User: The target is a type II toxin-antitoxin system VapC family toxin from Aurantimonas.

Target sequence: MNVVGIDTNVLLRALLNDDSVQSPAARRFLSKLTPTEQGFVGVPVILELFWVLRTRYQLPRNELSQTLFELLEAGSLIFEDFDTIVRCLSMFEEGNVDFSDAVIAERHHGQGCARTVTFDRNAARDLASMELLT

Starting nanobody, numbered sequentially like the target: QVQLVETGGGLVQPGGSLRLSCAASGFTFSNYGMGWARQVPGKGLEWVSYITDRGRALYQDSVKGRFTISRDNAKSTVYLQMNSLKPEDTAVYYCATNLSNSRRRPGMDSWGQGTQVTVSS

Computed backbone of the complex, before any changes:
Amino acid sequence: MNVVGIDTNVLLRALLNDDSVQSPAARRFLSKLTPTEQGFVGVPVILELFWVLRTRYQLPRNELSQTLFELLEAGSLIFEDFDTIVRCLSMFEEGNVDFSDAVIAERHHGQGCARTVTFDRNAARDLASMELLT
Amino acid sequence: QVQLVETGGGLVQPGGSLRLSCAASGFTFSNYGMGWARQVPGKGLEWVSYITDRGRALYQDSVKGRFTISRDNAKSTVYLQMNSLKPEDTAVYYCATNLSNSRRRPGMDSWGQGTQVTVSS
Repeated sequence: MNVVGIDTNVLLRALLNDDSVQSPAARRFLSKLTPTEQGFVGVPVILELFWVLRTRYQLPRNELSQTLFELLEAGSLIFEDFDTIVRCLSMFEEGNVDFSDAVIAERHHGQGCARTVTFDRNAARDLASMELLT
Repeated sequence: QVQLVETGGGLVQPGGSLRLSCAASGFTFSNYGMGWARQVPGKGLEWVSYITDRGRALYQDSVKGRFTISRDNAKSTVYLQMNSLKPEDTAVYYCATNLSNSRRRPGMDSWGQGTQVTVSS
């Protein structure tokens, strides 16, 4: 069984189909993945993908959430920290927290951190495990 | 002692339905996401469906629209409703969860014994 890491730009080209050369290449590569040759998507890639789709492509909350959930359902992809990512994305979809802040807080909590300190007033307000540093 | 016990498997004709149950014990069920995976004869394990501790469900493409995962936290039980069954759904189905809360490897670390589902004419 082989596992191949997938960079953010490959996922972007496949999702957006916005480049006449790279988008067909990305879609072809992803379509050839199998249970014995799977793609790996790390947390850094998911976070970057989220940021790019939100800021450069200005996807509204519902579209952004749906796009990422559909990616998470892809059968030949393995995701780092899948349950944490899905939970954090669900919280973002509900409008309760920023996705990136939730991922930071949840991953720190999973490492045994009692709290995460931040200068971000919104994060400290929205996430019980985040504490405003003054 | 952690236990996950699957029930509800059996023989069914194509187009039929089955409902699998997984009774969990030995841990605080409501704090953990739950999943179903299947072992197809001669092939490896593949994930089927996942449900978060808050009830958000995810499905592999091949079962989406046909299978429904649900949970009942009061009964510490996760369910898989399987409709419009096909011969390729034939497999041993396992209930699973990740109790270690480890970030070192993706995947489940606690598994049930499995229940056989056979779809044939």

All structures and binding effects here come from computation, not from measurement.

The first step is D53→L in the binder's CDR2, where the aspartate only grazes target R87. What happens?

Model: The mutation is predicted to destabilize the complex severely, so the starting design remains the running best. No reliable pose emerges for the variant. Aspartate may offer a useful charge near R87 or help shape its own loop, but so faint a contact does not explain so large a loss.

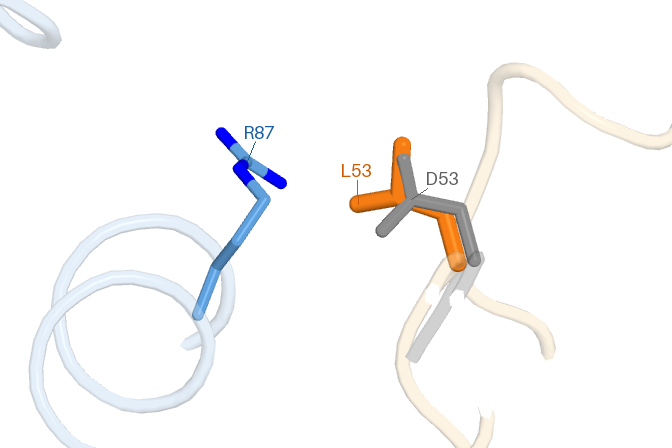
D53→L is overlaid on the earlier pose near target R87, with the old side chain gray, the new one orange and target residues blue. Here and below, any dashes link polar atoms that lie close in one sampled model; only those that persist from model to model count as bonds in the text.

User: What about R56→L + P106→Y? In CDR2, R56 lies against target F69 and S90 and forms a salt bridge with E93. In CDR3, P106 rests on target I78.

Model: This pair is predicted to destabilize the complex greatly and is dropped. The binder has no dependable placement. Leucine cannot form the salt bridge, and tyrosine is much bulkier than proline, so either mutation could be responsible.

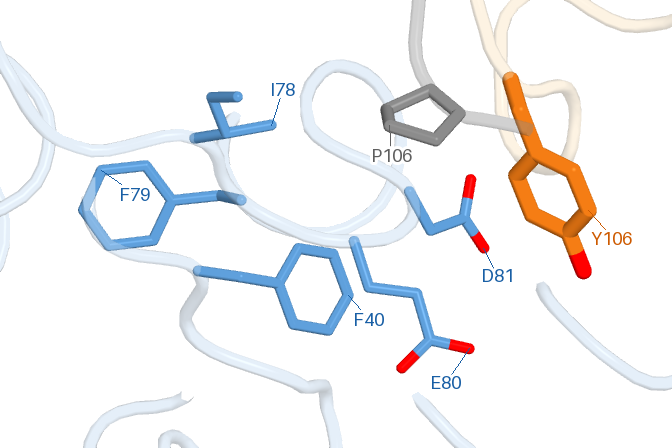
P106→Y is overlaid on the earlier pose beside target F40, I78, F79, E80 and D81.

User: And R56→T alone, at that same site by target F69, S90 and E93?

Model: A large destabilization is predicted, again without a trustworthy pose, and the starting design stays. Position 56 therefore matters by itself. Arginine probably fits because its long chain packs against the target while its charged tip reaches E93. Threonine, like leucine, lacks both the reach and the charge.

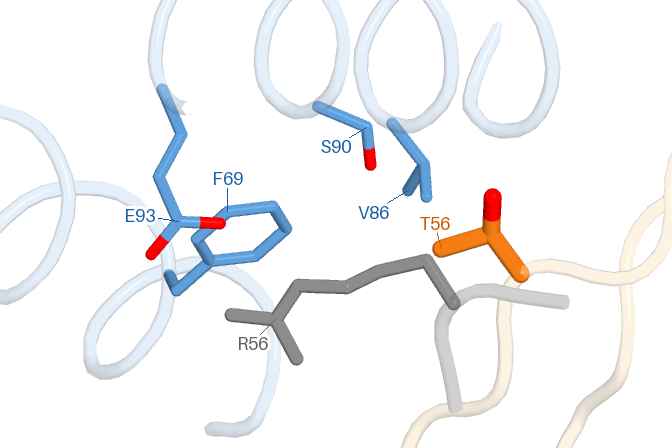
R56→T is shown with target F69, V86, S90 and E93.

User: Next is R103→K in CDR3. The arginine packs against target D81, forms a salt bridge with it and hydrogen-bonds to T84.

Model: Predicted stability is essentially unchanged, so R103 stays. Lysine packs against target D81 and G110 but makes neither polar link. Those links seem to contribute little overall, perhaps because exposed polar groups are nearly as well satisfied by water.

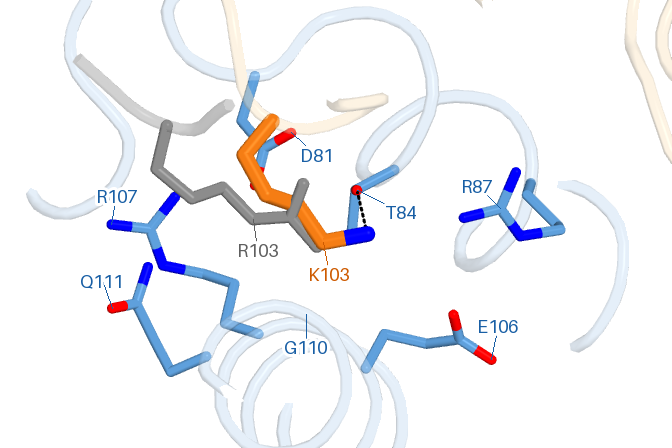
R103→K is shown with target D81, T84, R87, E106, R107, G110 and Q111.

User: How does N98→Y + R103→S fare? Binder N98, also in CDR3, just brushes target D83, while R103 has its links to D81 and T84.

Model: Together they are predicted to stabilize the complex, and both enter the running best. Y98 packs against target F82 and D83, while S103 has no lasting contact. An aromatic ring covering the exposed phenylalanine is a plausible source of the gain, although this step cannot separate the two mutations.

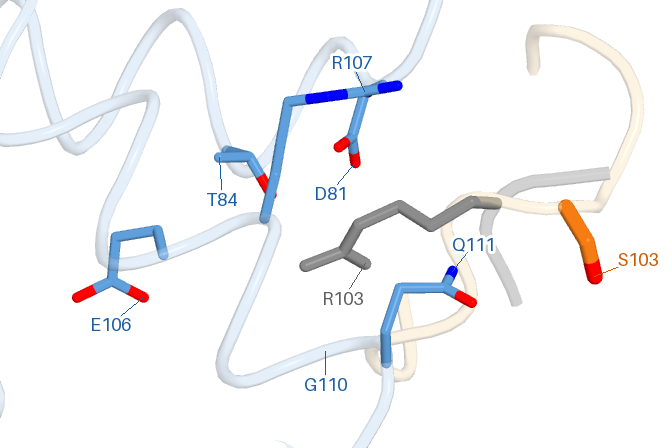
R103→S is shown with target D81, T84, E106, R107, G110 and Q111.

User: Suppose Y98→Q follows, replacing the ring that sits on target F82 and D83.

Model: That is predicted to destabilize the complex, so tyrosine is kept. Glutamine holds no steady contact with the target. Since only position 98 changes, the tyrosine evidently contributes, probably by offering F82 a broad, flat surface that a flexible amide cannot.

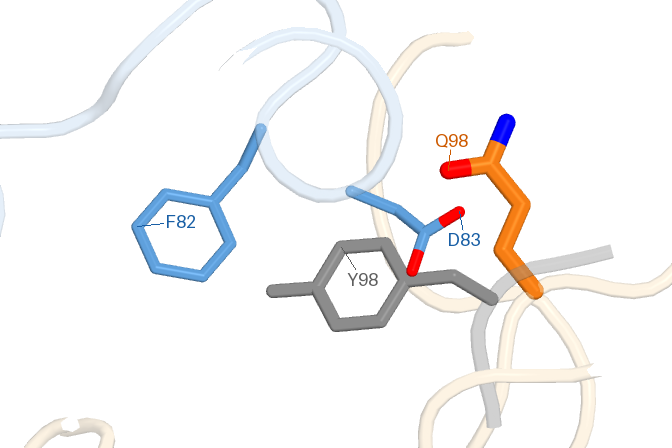
Y98→Q is shown with target F82 and D83.

User: Then comes Y59→H + R104→N. Y59 in CDR2 makes a backbone hydrogen bond to target E73, and R104 in CDR3 has no persistent contact.

Model: The prediction is a more stable complex, and this pair joins the running best. H59 keeps the backbone bond, and N104 lightly touches target F40 and I78. Elsewhere, binder T52 now packs on target R87, binder D61 forms a backbone-to-backbone hydrogen bond with target E73, and binder K64 packs against that same glutamate. The binder seems to settle more closely, though neither mutation can be credited alone.

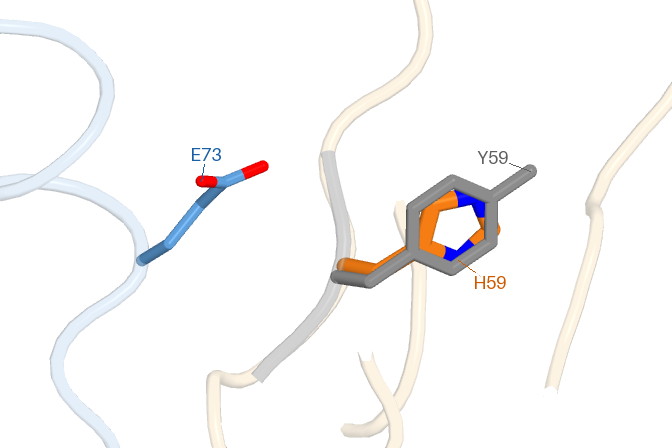
Y59→H is shown with target E73.

User: What does R105→Q + P106→G do? R105 skims target M1, Q38 and I78, and P106 now only skims I78.

Model: It leaves predicted stability about the same and is not carried forward. Q105 brushes target I78, F79 and F82, while G106 has no stable contact. Trading one set of marginal contacts for another apparently matters little, and proline does not look essential in this combination.

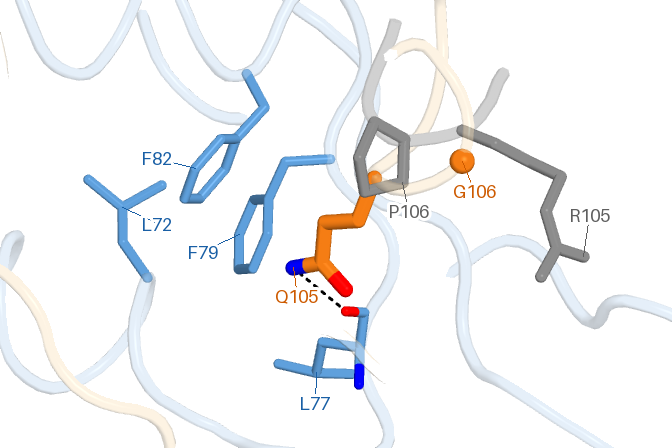
R105→Q + P106→G is shown with target L72, L77, F79 and F82, the old binder overlaid on the new pose.

User: And G55→D + S103→R? G55 in CDR2 has no steady contact, and S103 is now just within reach of target E80 and D81.

Model: No appreciable change is predicted, so the running best stands. Neither new side chain engages the target consistently. The restored arginine does not recover its salt bridge to D81, which fits the idea that position 103 is no anchor.

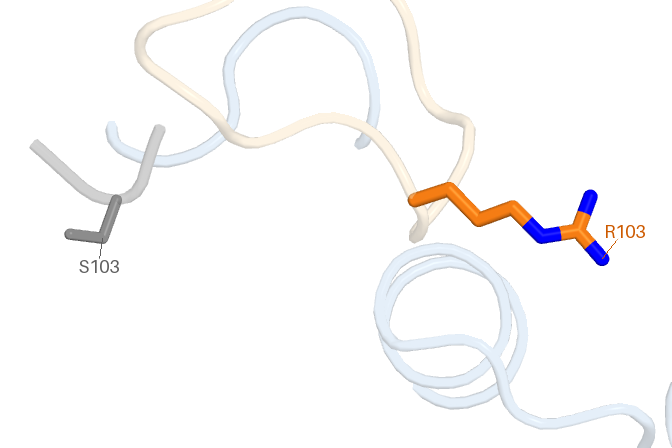
S103→R is shown with the old binder overlaid on the new pose and no target residue close enough to draw.

User: Consider Y50→W + H59→G. Y50 in CDR2 packs against target F82, D83 and V86 and hydrogen-bonds to D83. H59 has its backbone bond to E73.

Model: These are predicted to destabilize the complex sharply, and both are discarded. W50 retains target F82 and D83, hydrogen bond included, but loses V86. G59 hardly reaches E73, and binder T52 comes off target R87. The larger ring may fit poorly, or glycine may loosen the backbone that holds E73. The two effects cannot be told apart here.

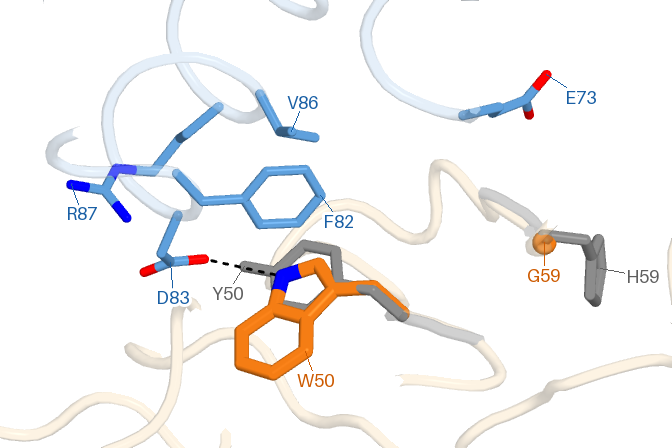
Y50→W + H59→G is shown with target E73, F82, D83, V86 and R87.

User: What about N101→D in CDR3, where the asparagine makes glancing contact with target D81 and T84?

Model: The complex is predicted to be about as stable as before, and N101 stays. Aspartate makes no sustained contact. A negative charge near target D81 could be unfavorable, but the side chain may simply remain in solvent.

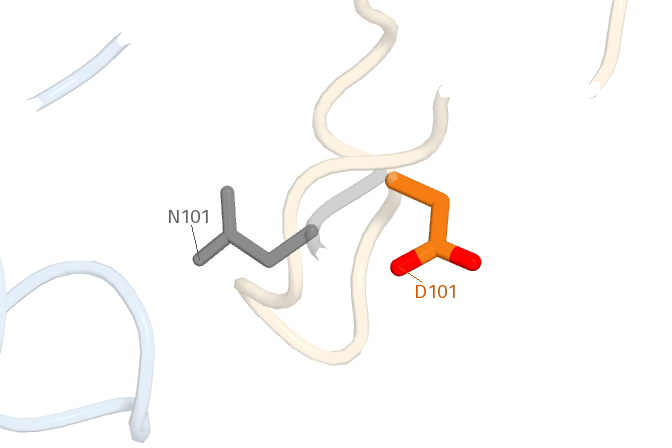
N101→D is shown with the old binder overlaid on the new pose and no target residue near enough to draw.

User: Now R105→I, replacing the arginine that skims target M1, Q38 and I78.

Model: This mutation is predicted to stabilize the complex and becomes part of the running best. Isoleucine itself has no steady contact, but its neighbors gain some. Binder S102 forms a backbone-to-backbone hydrogen bond with target F82, and binder N104 bonds to the backbone of target strand residues L77 and F79. The benefit looks indirect: a β-branched side chain may favor a CDR3 shape that meets those groups. The neutral result for glutamine, albeit paired with G106, suggests that removing the charge is not the whole reason.

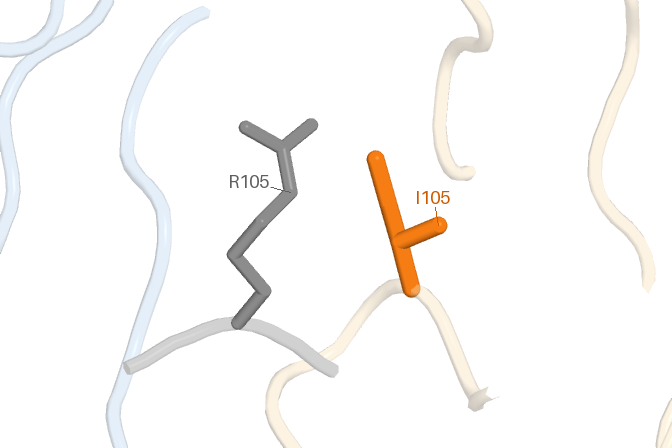
R105→I is shown with the old binder overlaid on the new pose and no target residue within drawing range.

User: How about A57→T + Y98→N? A57 in CDR2 is in faint contact with target E73, and Y98 packs on F82 and D83.

Model: Destabilization is predicted, so neither is kept. T57 still only grazes E73, N98 only grazes D83, and the pose shifts. Binder L58 and P106 gain packing on target L72 and I78, respectively. However, binder Y50 and S102 lose their hydrogen bonds to target D83 and F82, and binder T52 leaves target R87. Losing the ring is the likelier cause, given Y98→Q, though threonine may contribute.

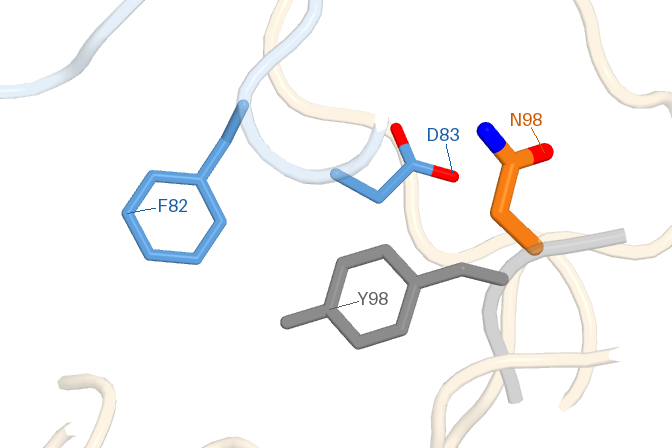
Y98→N is shown with target F82 and D83.

User: And Y50→V by itself, at the tyrosine that covers target F82, D83 and V86 and bonds to D83?

Model: It is predicted to destabilize the complex heavily, so Y50 remains. Valine reaches only F82. Binder T52 also loses target R87, binder S102 its bond to target F82, and binder N104 its bond to target L77. Tyrosine appears to supply the size and the hydrogen-bonding group that seat both loops on the target.

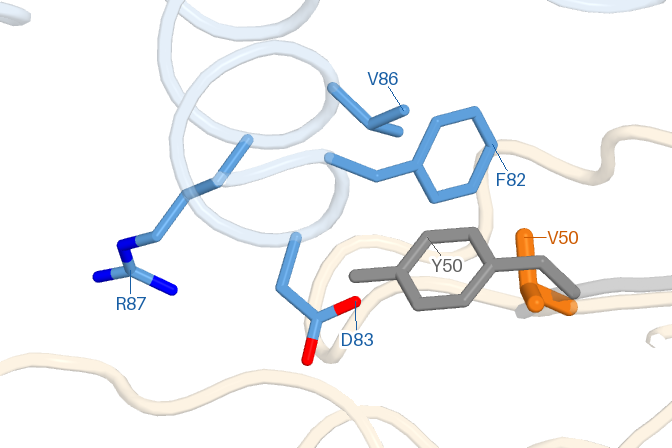
Y50→V is shown with target F82, D83, V86 and R87.

User: What happens with G33→M in CDR1? The glycine lies at the edge of contact with target D83.

Model: The prediction is a much less stable complex, and glycine is retained. M33 packs against target F82 and D83, and binder I105 gains packing on target I78. But binder W47 loses target F82, and binder Y50 loses both its packing and its hydrogen bond with D83. Methionine probably crowds a space these aromatic residues need, so its new contacts displace more valuable ones.

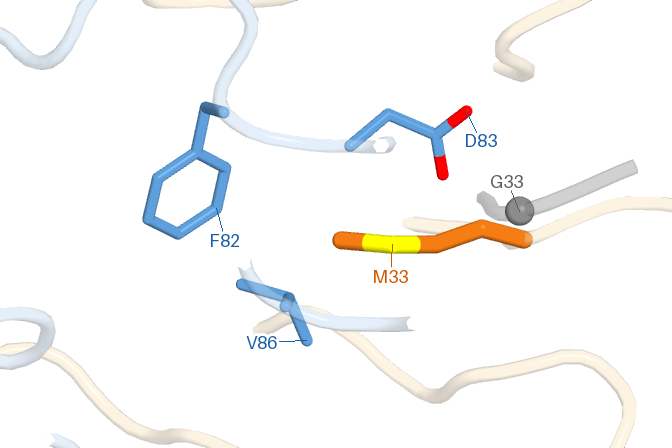
G33→M is shown with target F82, D83 and V86.

User: Which design is best overall, and what does this target want?

Model: The best carries Y59→H + N98→Y + R103→S + R104→N + R105→I. It is predicted to form a far more stable complex than the start, with a confidently modelled interface.

Final sequence: QVQLVETGGGLVQPGGSLRLSCAASGFTFSNYGMGWARQVPGKGLEWVSYITDRGRALHQDSVKGRFTISRDNAKSTVYLQMNSLKPEDTAVYYCATYLSNSSNIPGMDSWGQGTQVTVSS

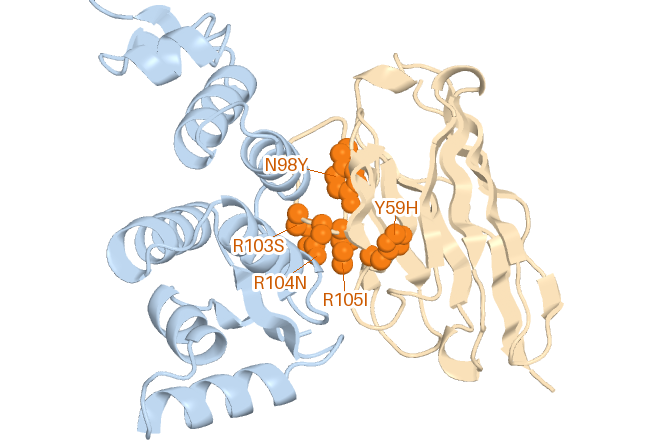
The whole final complex is shown with the target pale blue, the binder pale orange and the side chains that differ from the start as orange spheres.

The predictions favor aromatic cover over the helical patch at target F82, D83 and V86. Binder Y50 spans it and hydrogen-bonds to D83, while Y98 and W47 add packing on F82 and G33 leaves them room. They also favor a long, positive side chain at binder position 56, lying on target F69 and S90 and pairing with E93, and they favor keeping D53, for reasons that remain unclear.

Backbone hydrogen bonds complete the modelled interface. Binder H59 and D61 hold target E73, helped by a salt bridge from binder K64. With isoleucine at binder position 105, S102 bonds to target D81 and F82, and N104 to target L77 and F79. Binder positions 101 and 103 appear tolerant.

The predictions argue against a small side chain at binder position 50, a short uncharged one at 56, an amide at 98, leucine at 53 and bulk at 33.